Side-chain replacements in a nanobody against aspartate-semialdehyde dehydrogenase

The target is aspartate-semialdehyde dehydrogenase from an unclassified Erythrobacter, possibly a single domain of it: MATVAALGLALAACQPSDDPSAKESGAAQTDTGEAPEADAVTLRGDGLAAGAESFYFGAGRSEVEAGVTSALGEPTERGDNAECGAGPVQFTIYPGDLHLNFQDGKLVGWLVQDGNSSPTIRTAQGVGIGTPAQDAAARIDAKPVEGSTLDGEFAAAGDIGGFFRQAGGAKRVTGLYAGTNCFAR

The starting nanobody, numbered sequentially rather than by an antibody scheme, is: QVQLQESGGGLVQAGGSLRLSCTASGRTSGIFRYGWFRQAPGKEREFVATVSRFTDKTDYADSVKGRFTISRDNAKNTVYLQMNSLKPEDTAVYYCAARLFLGSGPSDYYDYWGQGTQVTVSS

Here is the predicted structure of the unmutated complex.
């Protein structure tokens, strides 16, 4: 009589890990569709979300600023750029170096550029400032723009653009943008 | 591309004043912010002052607050650093820098740099 050794593996016991953001931010799409954090901005090619509230390009400045202020805190700077190649632009800058661009009282573009990463300002796929170039390529299909006059420029899925630069010995995302911006091309 | 050219450095006695200038040329419409930095012998480059190209927002290193004033004249594409009450510790090569609407990472948000101008403050 052959005795079969039963391998009793308990599949249960996923101990909660307090290993923090790296797994959850870097893990392949395990958190799709969950509610956005109230203090987060999700970057999109057609606008952005502040917490759970979505704003498309064309949204009123007052509403956009109220939502982003609620998520990120008070703006650090407001001004006007009359020299913008896309016509006059009013801008508001938030903590995390998120720039919002307005024309005629309506959101027309955004730009984020900061030497420090901000974990609360990122695309739905988790791409933000400091993301390694290979991760941006994998997550948002970031591809270099050949012939660009802007150093390191890439184009990504969903009409998001950005910039790669060497930082800390590796090529990383140092800027993300969508819509109308005032780059000198 | 932006080119930056500093001028106005030199030798000055402690307590004296100097005014540095930096003229930007090339595709200057993309400049968002100007900055001044300095590097003393044997030290790392350090931040001195910054000014927005579009607002009057400025910031200063603690070591120069109250003595140095940054300003700009957009019609001339020029940024200035007025340095008063100079101390021997202010001796350094001073660099002008320009930040475009896009950051360049850990180099304190500046994309273009001048060649520098020497400031020497004697006792």
């Amino acid at each position: 009589m052959a005795t079969v050794a039963a391998l009793g593996l308990a599949l249960a016991a996923c101990q909660p890990s307090d290993d923090p953001s790296a797994k959850e931010s870097g893990a392949a799409q395990t958190d799709t569709g969950e509610a956005p954090e109230a203090d987060a901005v999700t970057l999109r090619g057609d606008g952005l979300a502040a917490g759970a509230e979505s704003f498309y390009f064309g949204a009123g400045r007052s509403e956009v600023e109220a939502g982003v202020t609620s998520a990120l805190g008070e703006p650090t700077e407001r001004g006007d750029n009359a020299e913008c190649g896309a016509g006059p632009v009013q801008f508001t800058i938030y903590p995390g170096d998120l720039h919002l661009n307005f024309q005629d009282g309506k959101l027309v573009g955004w730009l984020v550029q900061d030497g420090n990463s901000s974990p609360t300002i990122r695309t739905a796929q988790g791409v933000g400032i400091g993301t390694p170039a290979q991760d941006a390529a994998a997550r948002i299909d970031a591809k270099p723009v050949e012939g660009s006059t802007l150093d390191g420029e890439f184009a990504a899925a969903g009409d998001i653009g950005g910039f790669f630069r060497q930082a800390g010995g590796a090529k990383r995302v140092t800027g993300l943008y969508a819509g109308t911006n005032c780059f000198a091309r | 591309q932006v080119q930056l050219q500093e001028s106005g450095g030199g030798l000055v006695q402690a307590g004296g004043s100097l005014r540095l200038s930096c003229t930007a040329s090339g595709r200057t419409s993309g400049i968002f912010r100007y900055g001044w930095f300095r590097q003393a012998p044997g030290k790392e480059r350090e931040f001195v002052a910054t000014v927005s190209r579009f607002t009057d927002k400025t910031d200063y290193a603690d070591s120069v607050k109250g003595r140095f004033t940054i300003s700009r004249d957009n019609a001339k594409n020029t940024v200035y650093l007025q340095m008063n009450s100079l101390k021997p510790e202010d001796t350094a090569v001073y660099y002008c820098a320009a930040r475009l609407f896009l950051g360049s990472g850990p180099s304190d948000y500046y994309d273009y740099w001048g060649q520098g101008t020497q400031v020497t403050v004697s006792s």

All structures and effects on binding described here are a prediction model's estimates, and none has been measured.

1. What does p.Gly30Ile + p.Ser104Leu do to the starting nanobody? Gly30 in CDR1 grazes target Ala184, and Ser104 in CDR3 lies against target Arg165. Result: The pair is expected to enhance affinity and becomes the template, the design carried forward. Ile30 packs against Ala184, and the Leu104 backbone hydrogen-bonds to Arg165. Binder Arg27 and Ser29 also gain contacts with target Ala184 and Glu83, respectively. A closer fit of both loops may explain the gain, but neither replacement can be credited alone.

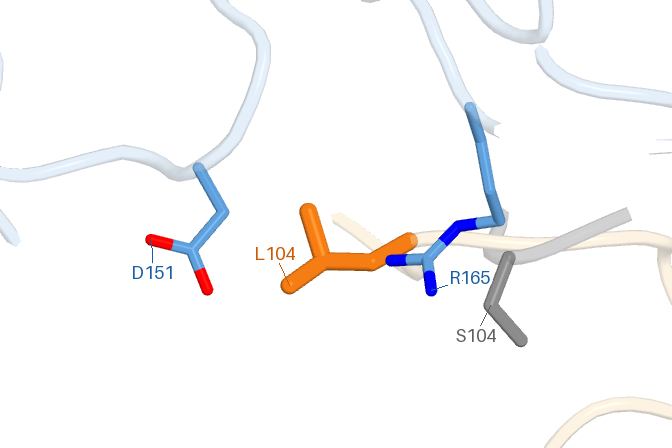
Close-up of p.Ser104Leu with target Asp151 and Arg165, showing the old side chain in gray, the new one in orange and target residues in blue. The close-ups each come from a single predicted structure, whose polar contacts are dashed; a bond that most other predictions lack is treated as absent in the text.

2. How does the template respond to p.Arg53Glu + p.Gly103Ala? Arg53 in CDR2 forms a salt bridge with target Glu83, while the backbone of Gly103 in CDR3 hydrogen-bonds to target Gln113. Result: The predicted effect is strongly negative, and the template stays. The variant cannot be placed reliably on the target, so its contacts are unknown. Repulsion between the new glutamate and Glu83 is a plausible cause, though the two replacements are not separated.

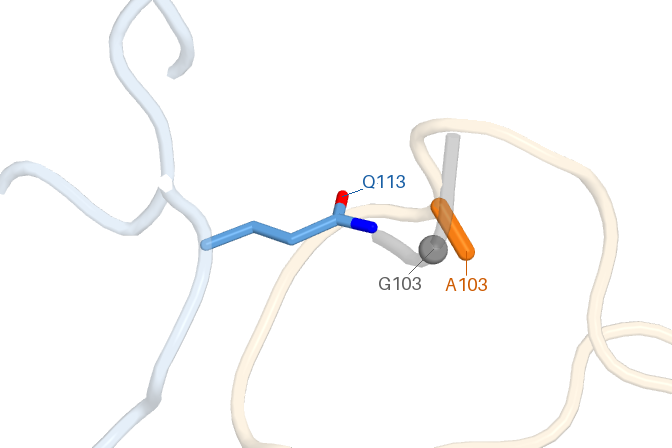
Close-up of p.Gly103Ala with target Gln113, the variant laid onto the template's pose.

3. What happens with p.Thr55Ser in CDR2? Thr55 both hydrogen-bonds to and rests against Glu77, on a target strand. Result: This variant is expected to be a stronger binder and is the new template. Ser55 keeps both interactions, and neighboring Phe54 gains a backbone-to-backbone hydrogen bond with target Asp80, although the recent contacts of binder Arg27 and Ser29 disappear. Removing a methyl group while keeping the hydroxyl may let CDR2 settle closer to the strand.

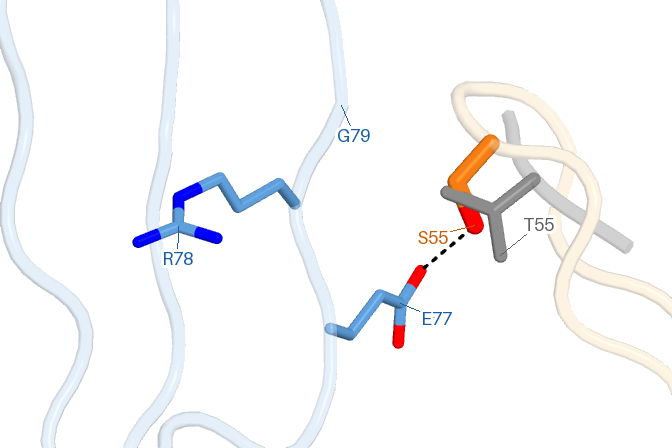
Close-up of p.Thr55Ser with target Glu77, Arg78 and Gly79.

4. What is the effect of p.Leu102Arg? Leu102 in CDR3 sits against a hydrophobic patch formed by target Leu150, Phe163 and Phe183. Result: Predicted affinity is about the same, so the template keeps leucine. Arg102 loses Leu150 but still contacts both phenylalanines. Its long aliphatic stem can probably stand in for leucine, and its charged tip may interact acceptably with the aromatic rings.

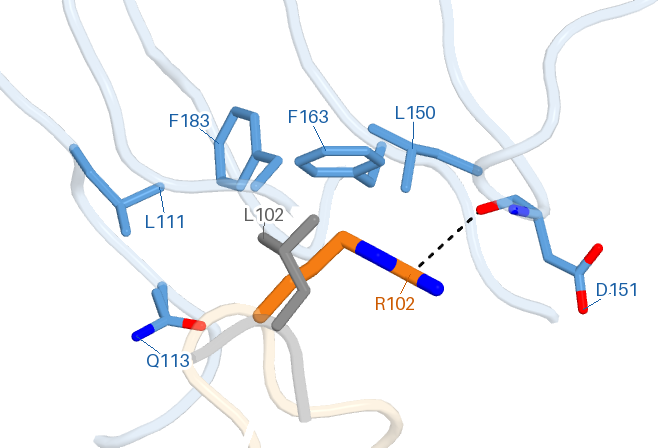
Close-up of p.Leu102Arg with target residues including Leu150, Phe163 and Phe183.

5. How does p.Leu104Tyr fare? Leu104 holds target Arg165 through a backbone hydrogen bond. Result: The replacement is computed to be neutral and is not adopted. Tyr104 lies against target Asp151 and Arg165, but the hydrogen bond is gone. The added surface from the ring may simply offset that loss.

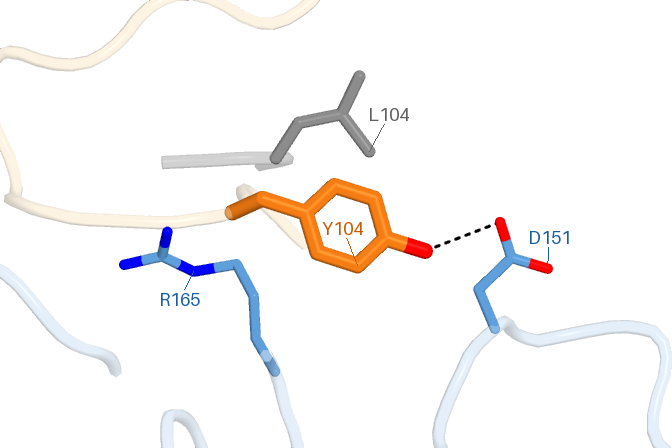
Close-up of p.Leu104Tyr with target Asp151 and Arg165.

6. What follows from p.Phe32Ile in CDR1? The ring of Phe32 covers Phe91, Ile93 and His99 on the target's strands. Result: The replacement is expected to reduce affinity, and Phe32 is retained. Ile32 reaches only Phe91. Although isoleucine is also hydrophobic, its shorter, branched side chain apparently cannot span this patch as a flat, nonpolar ring does.

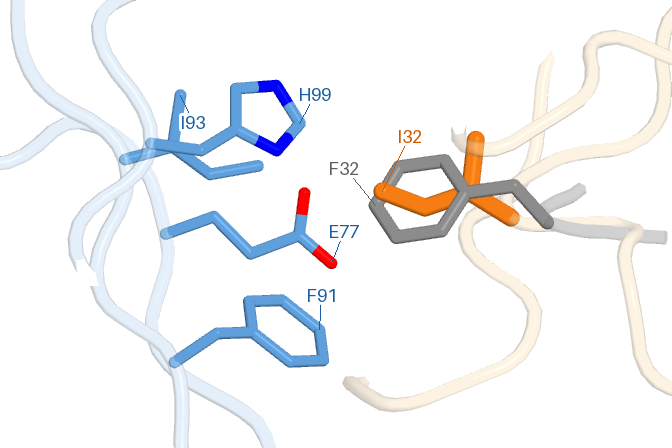
Close-up of p.Phe32Ile with target Glu77, Phe91, Ile93 and His99.

7. What does p.Phe101Lys + p.Leu104Glu do in CDR3? Binder Phe101 rests on target Cys182 and makes a backbone hydrogen bond to target Gln113, while the Leu104 backbone bonds to target Arg165. Result: The pair is computed to be highly unfavorable, leaving the template unchanged. The nanobody shifts position and both hydrogen bonds vanish. Lys101 only brushes target Asn81 and Cys182, Glu104 only brushes target Leu150, Arg165 and Ala184, and binder Leu102 loses Leu150. Putting charges in place of two hydrophobic side chains may unseat the loop, but the share of each is unknown.

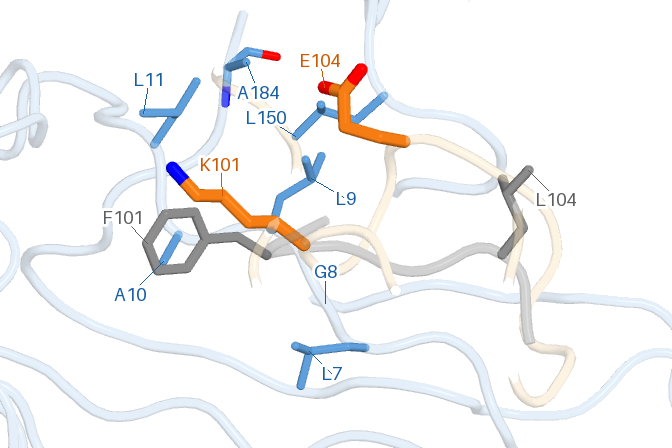
Close-up of p.Phe101Lys + p.Leu104Glu with target Leu7 to Leu11, Leu150 and Ala184.

8. What about p.Leu104Asp alone? The template's Leu104 meets the positively charged target Arg165 through its backbone. Result: No real change in affinity is expected, and Leu104 stays. Asp104 packs against Arg165 and forms a salt bridge in place of the backbone bond. The ion pair may do no more than repay the cost of stripping water from the charges. Since leucine, tyrosine and aspartate fare alike, this position seems permissive.

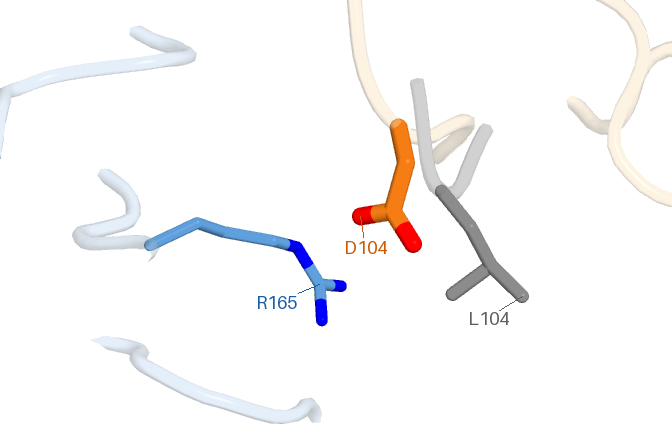
Close-up of p.Leu104Asp with target Arg165.

9. How does p.Arg53Tyr affect the complex? Arg53 is the salt-bridge partner of Glu83, in a target loop. Result: The predicted effect is negligible, and the template is kept. Tyr53 makes only glancing contact with Glu83, and binder Ile30 no longer packs against target Ala184. The salt bridge thus appears dispensable, which suggests that its loss alone does not account for trial 2.

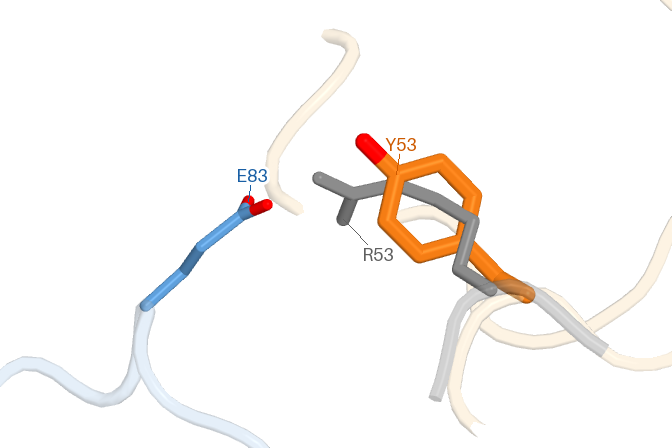
Close-up of p.Arg53Tyr with target Glu83.

10. What comes of p.Phe54Asn in CDR2? Phe54 lies against target Asp80, Asn81, Glu83 and Phe91, and its backbone hydrogen-bonds to that of Asp80. Result: This variant is expected to be a much weaker binder and is set aside. No dependable binding arrangement emerges for it. The large ring probably anchors CDR2, providing a broad contact surface that a small polar amide cannot supply.

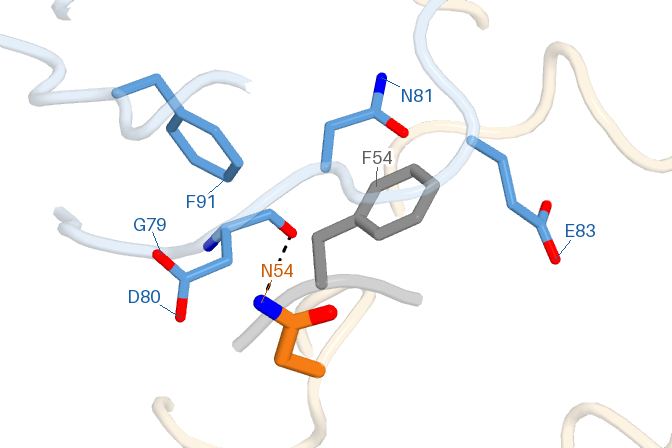
Close-up of p.Phe54Asn with target Gly79, Asp80, Asn81, Glu83 and Phe91.

11. What does p.Phe101Tyr change? Binder Phe101 contacts target Cys182 with its side chain and target Gln113 through a backbone hydrogen bond. Result: The replacement is expected to enhance affinity greatly, and the variant becomes the template. Tyr101 keeps the backbone bond, adds hydrogen bonds to target Asn101 and Asn181, and packs against target Leu111, Asn181, Cys182 and Phe183. The site seems to suit a ring with a polar tip, with the hydroxyl pairing with the two amides and holding the ring against its nonpolar neighbors.

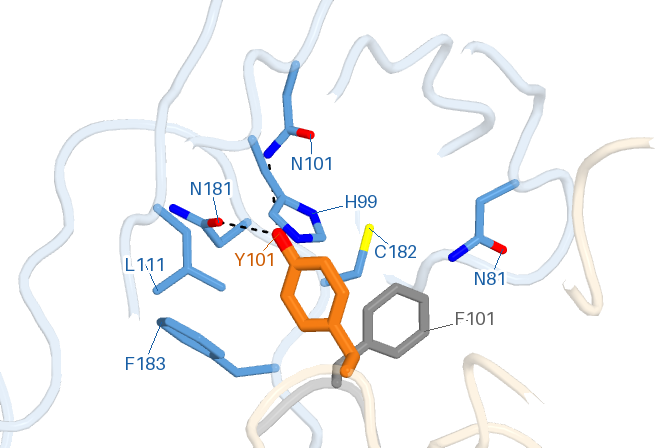
Close-up of p.Phe101Tyr with target residues including Asn101, Leu111, Asn181, Cys182 and Phe183.

12. How does the same exchange play out in CDR1, as p.Phe32Tyr? Phe32 lies across target Phe91, Ile93 and His99. Result: Here the predicted effect is strongly negative, so phenylalanine stays. Tyr32 gains a hydrogen bond to target Glu77 and keeps Phe91 and Ile93, but loses His99. Accommodating the hydroxyl may displace the ring or disturb the other binder residues around Glu77. A new hydrogen bond is therefore no guarantee of a better design.

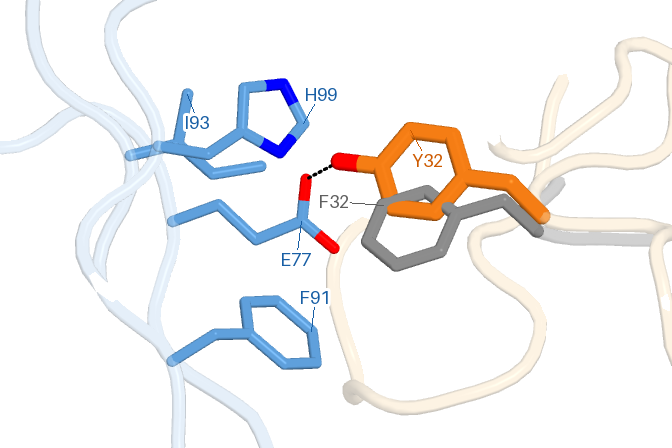
Close-up of p.Phe32Tyr with target Glu77, Phe91, Ile93 and His99.

13. What is the outcome of p.Arg33Asp + p.Leu102Thr? Arg33 in CDR1 forms a salt bridge with target Glu77, and Leu102 contacts target Leu150, Phe163 and Phe183. Result: Together they are expected to reduce affinity sharply, and neither is kept. Asp33 has no lasting contact with the target, Thr102 reaches only Phe183, and binder Phe54 loses target Glu83. A like charge near Glu77, a side chain too short for the hydrophobic patch, or both could be responsible.

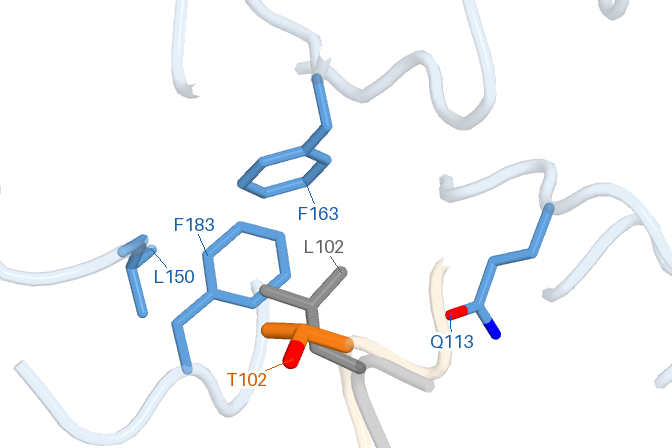
Close-up of p.Leu102Thr with target Gln113, Leu150, Phe163 and Phe183.

14. What happens with p.Ile30Glu + p.Tyr101Phe? Ile30 now only skims target Ala184. Binder Tyr101 hydrogen-bonds to target Asn101, Asn181 and Gln113 and packs among Leu111, Asn181, Cys182 and Phe183. Result: The combination is computed to be unfavorable, and the template stands. Glu30 rests against Ala184. Phe101 keeps Gln113, Cys182 and Phe183 but loses Leu111 and both asparagines. Given trial 11, the missing hydroxyl is the likely cause, while the effect of Glu30 remains uncertain.

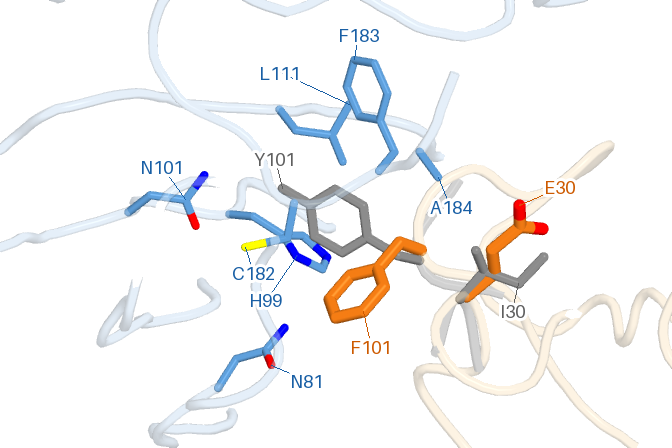
Close-up of p.Ile30Glu + p.Tyr101Phe with target residues including Asn101, Leu111, Cys182, Phe183 and Ala184.

15. What does p.Gly103Thr do? Gly103 engages target Gln113 through a backbone hydrogen bond. Result: The variant is expected to bind about as well as the template, which keeps glycine. Thr103 makes the same bond and adds no contact. The position evidently has room for a small side chain, which makes the glutamate a likelier cause of trial 2's outcome than the alanine.

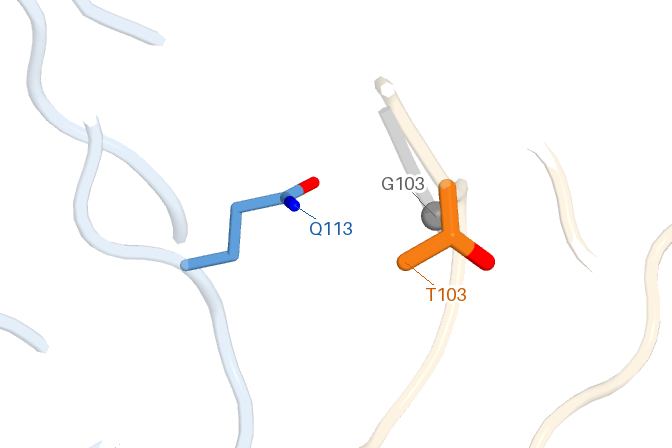
Close-up of p.Gly103Thr with target Gln113.

16. How does p.Arg99Trp + p.Gly105Arg fare in CDR3? Binder Arg99 lightly touches target Asp97 and Gln113, and Gly105 is in marginal contact with target Asp114. Result: A much weaker binder is expected, and the template is unchanged. Neither new residue contacts the target consistently. The loss of such light contacts does not explain so large an effect. Either replacement might alter the shape of CDR3.

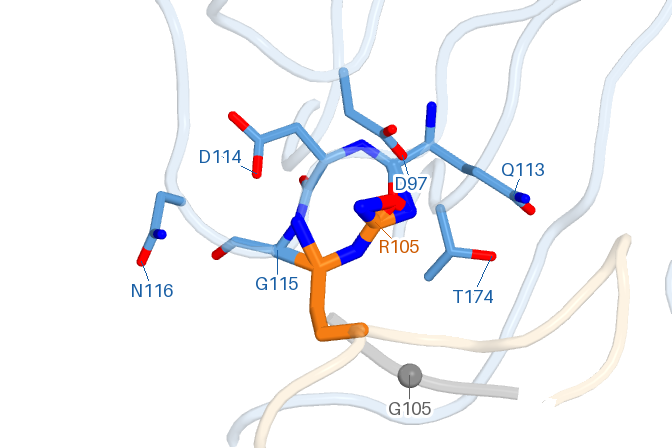
Close-up of p.Gly105Arg with target residues including Asp97, Gln113 and Asp114.

The best design is the template from trial 11, carrying p.Gly30Ile + p.Thr55Ser + p.Phe101Tyr + p.Ser104Leu. It has a confidently modeled interface and is expected to be a much stronger binder than the starting nanobody.

Its sequence is: QVQLQESGGGLVQAGGSLRLSCTASGRTSIIFRYGWFRQAPGKEREFVATVSRFSDKTDYADSVKGRFTISRDNAKNTVYLQMNSLKPEDTAVYYCAARLYLGLGPSDYYDYWGQGTQVTVSS

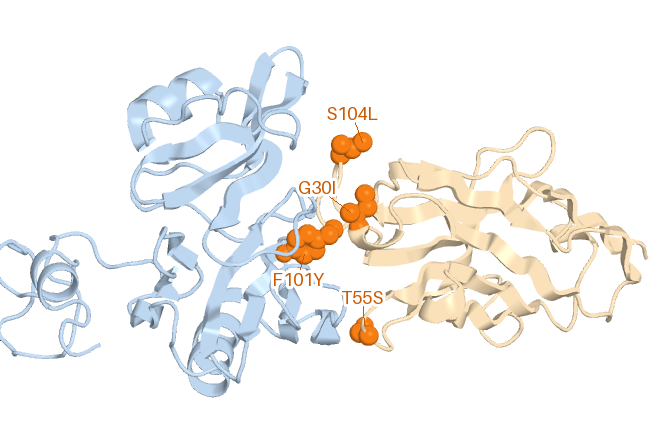
The whole final complex, with the target in pale blue, the binder in pale orange and the side chains that differ from the start as orange spheres.

What does this target want from a binder? The predictions favor three aromatic anchors: Phe32 over target Phe91, Ile93 and His99, Phe54 beside target Asp80, Asn81 and Phe91, and Tyr101 reaching target Asn101 and Asn181. The hydroxyl is favored at binder position 101 and strongly disfavored at 32. Around target Glu77, the best design places Arg33, Ser52, Ser55 and Lys57, with serine preferred to threonine at 55. Binder position 102 appears to need enough length to cover target Phe163 and Phe183, which leucine and arginine both provide. Binder positions 53, 103 and 104 tolerate some variety, with the latter two contributing backbone hydrogen bonds in the best design.

The predictions argue against giving up the rings at binder positions 32 and 54. With less certainty, because these replacements come only in pairs, they also discourage acidic residues facing target Glu77 or Glu83, lysine at binder position 101, a short side chain at 102, and added bulk at 99 and 105.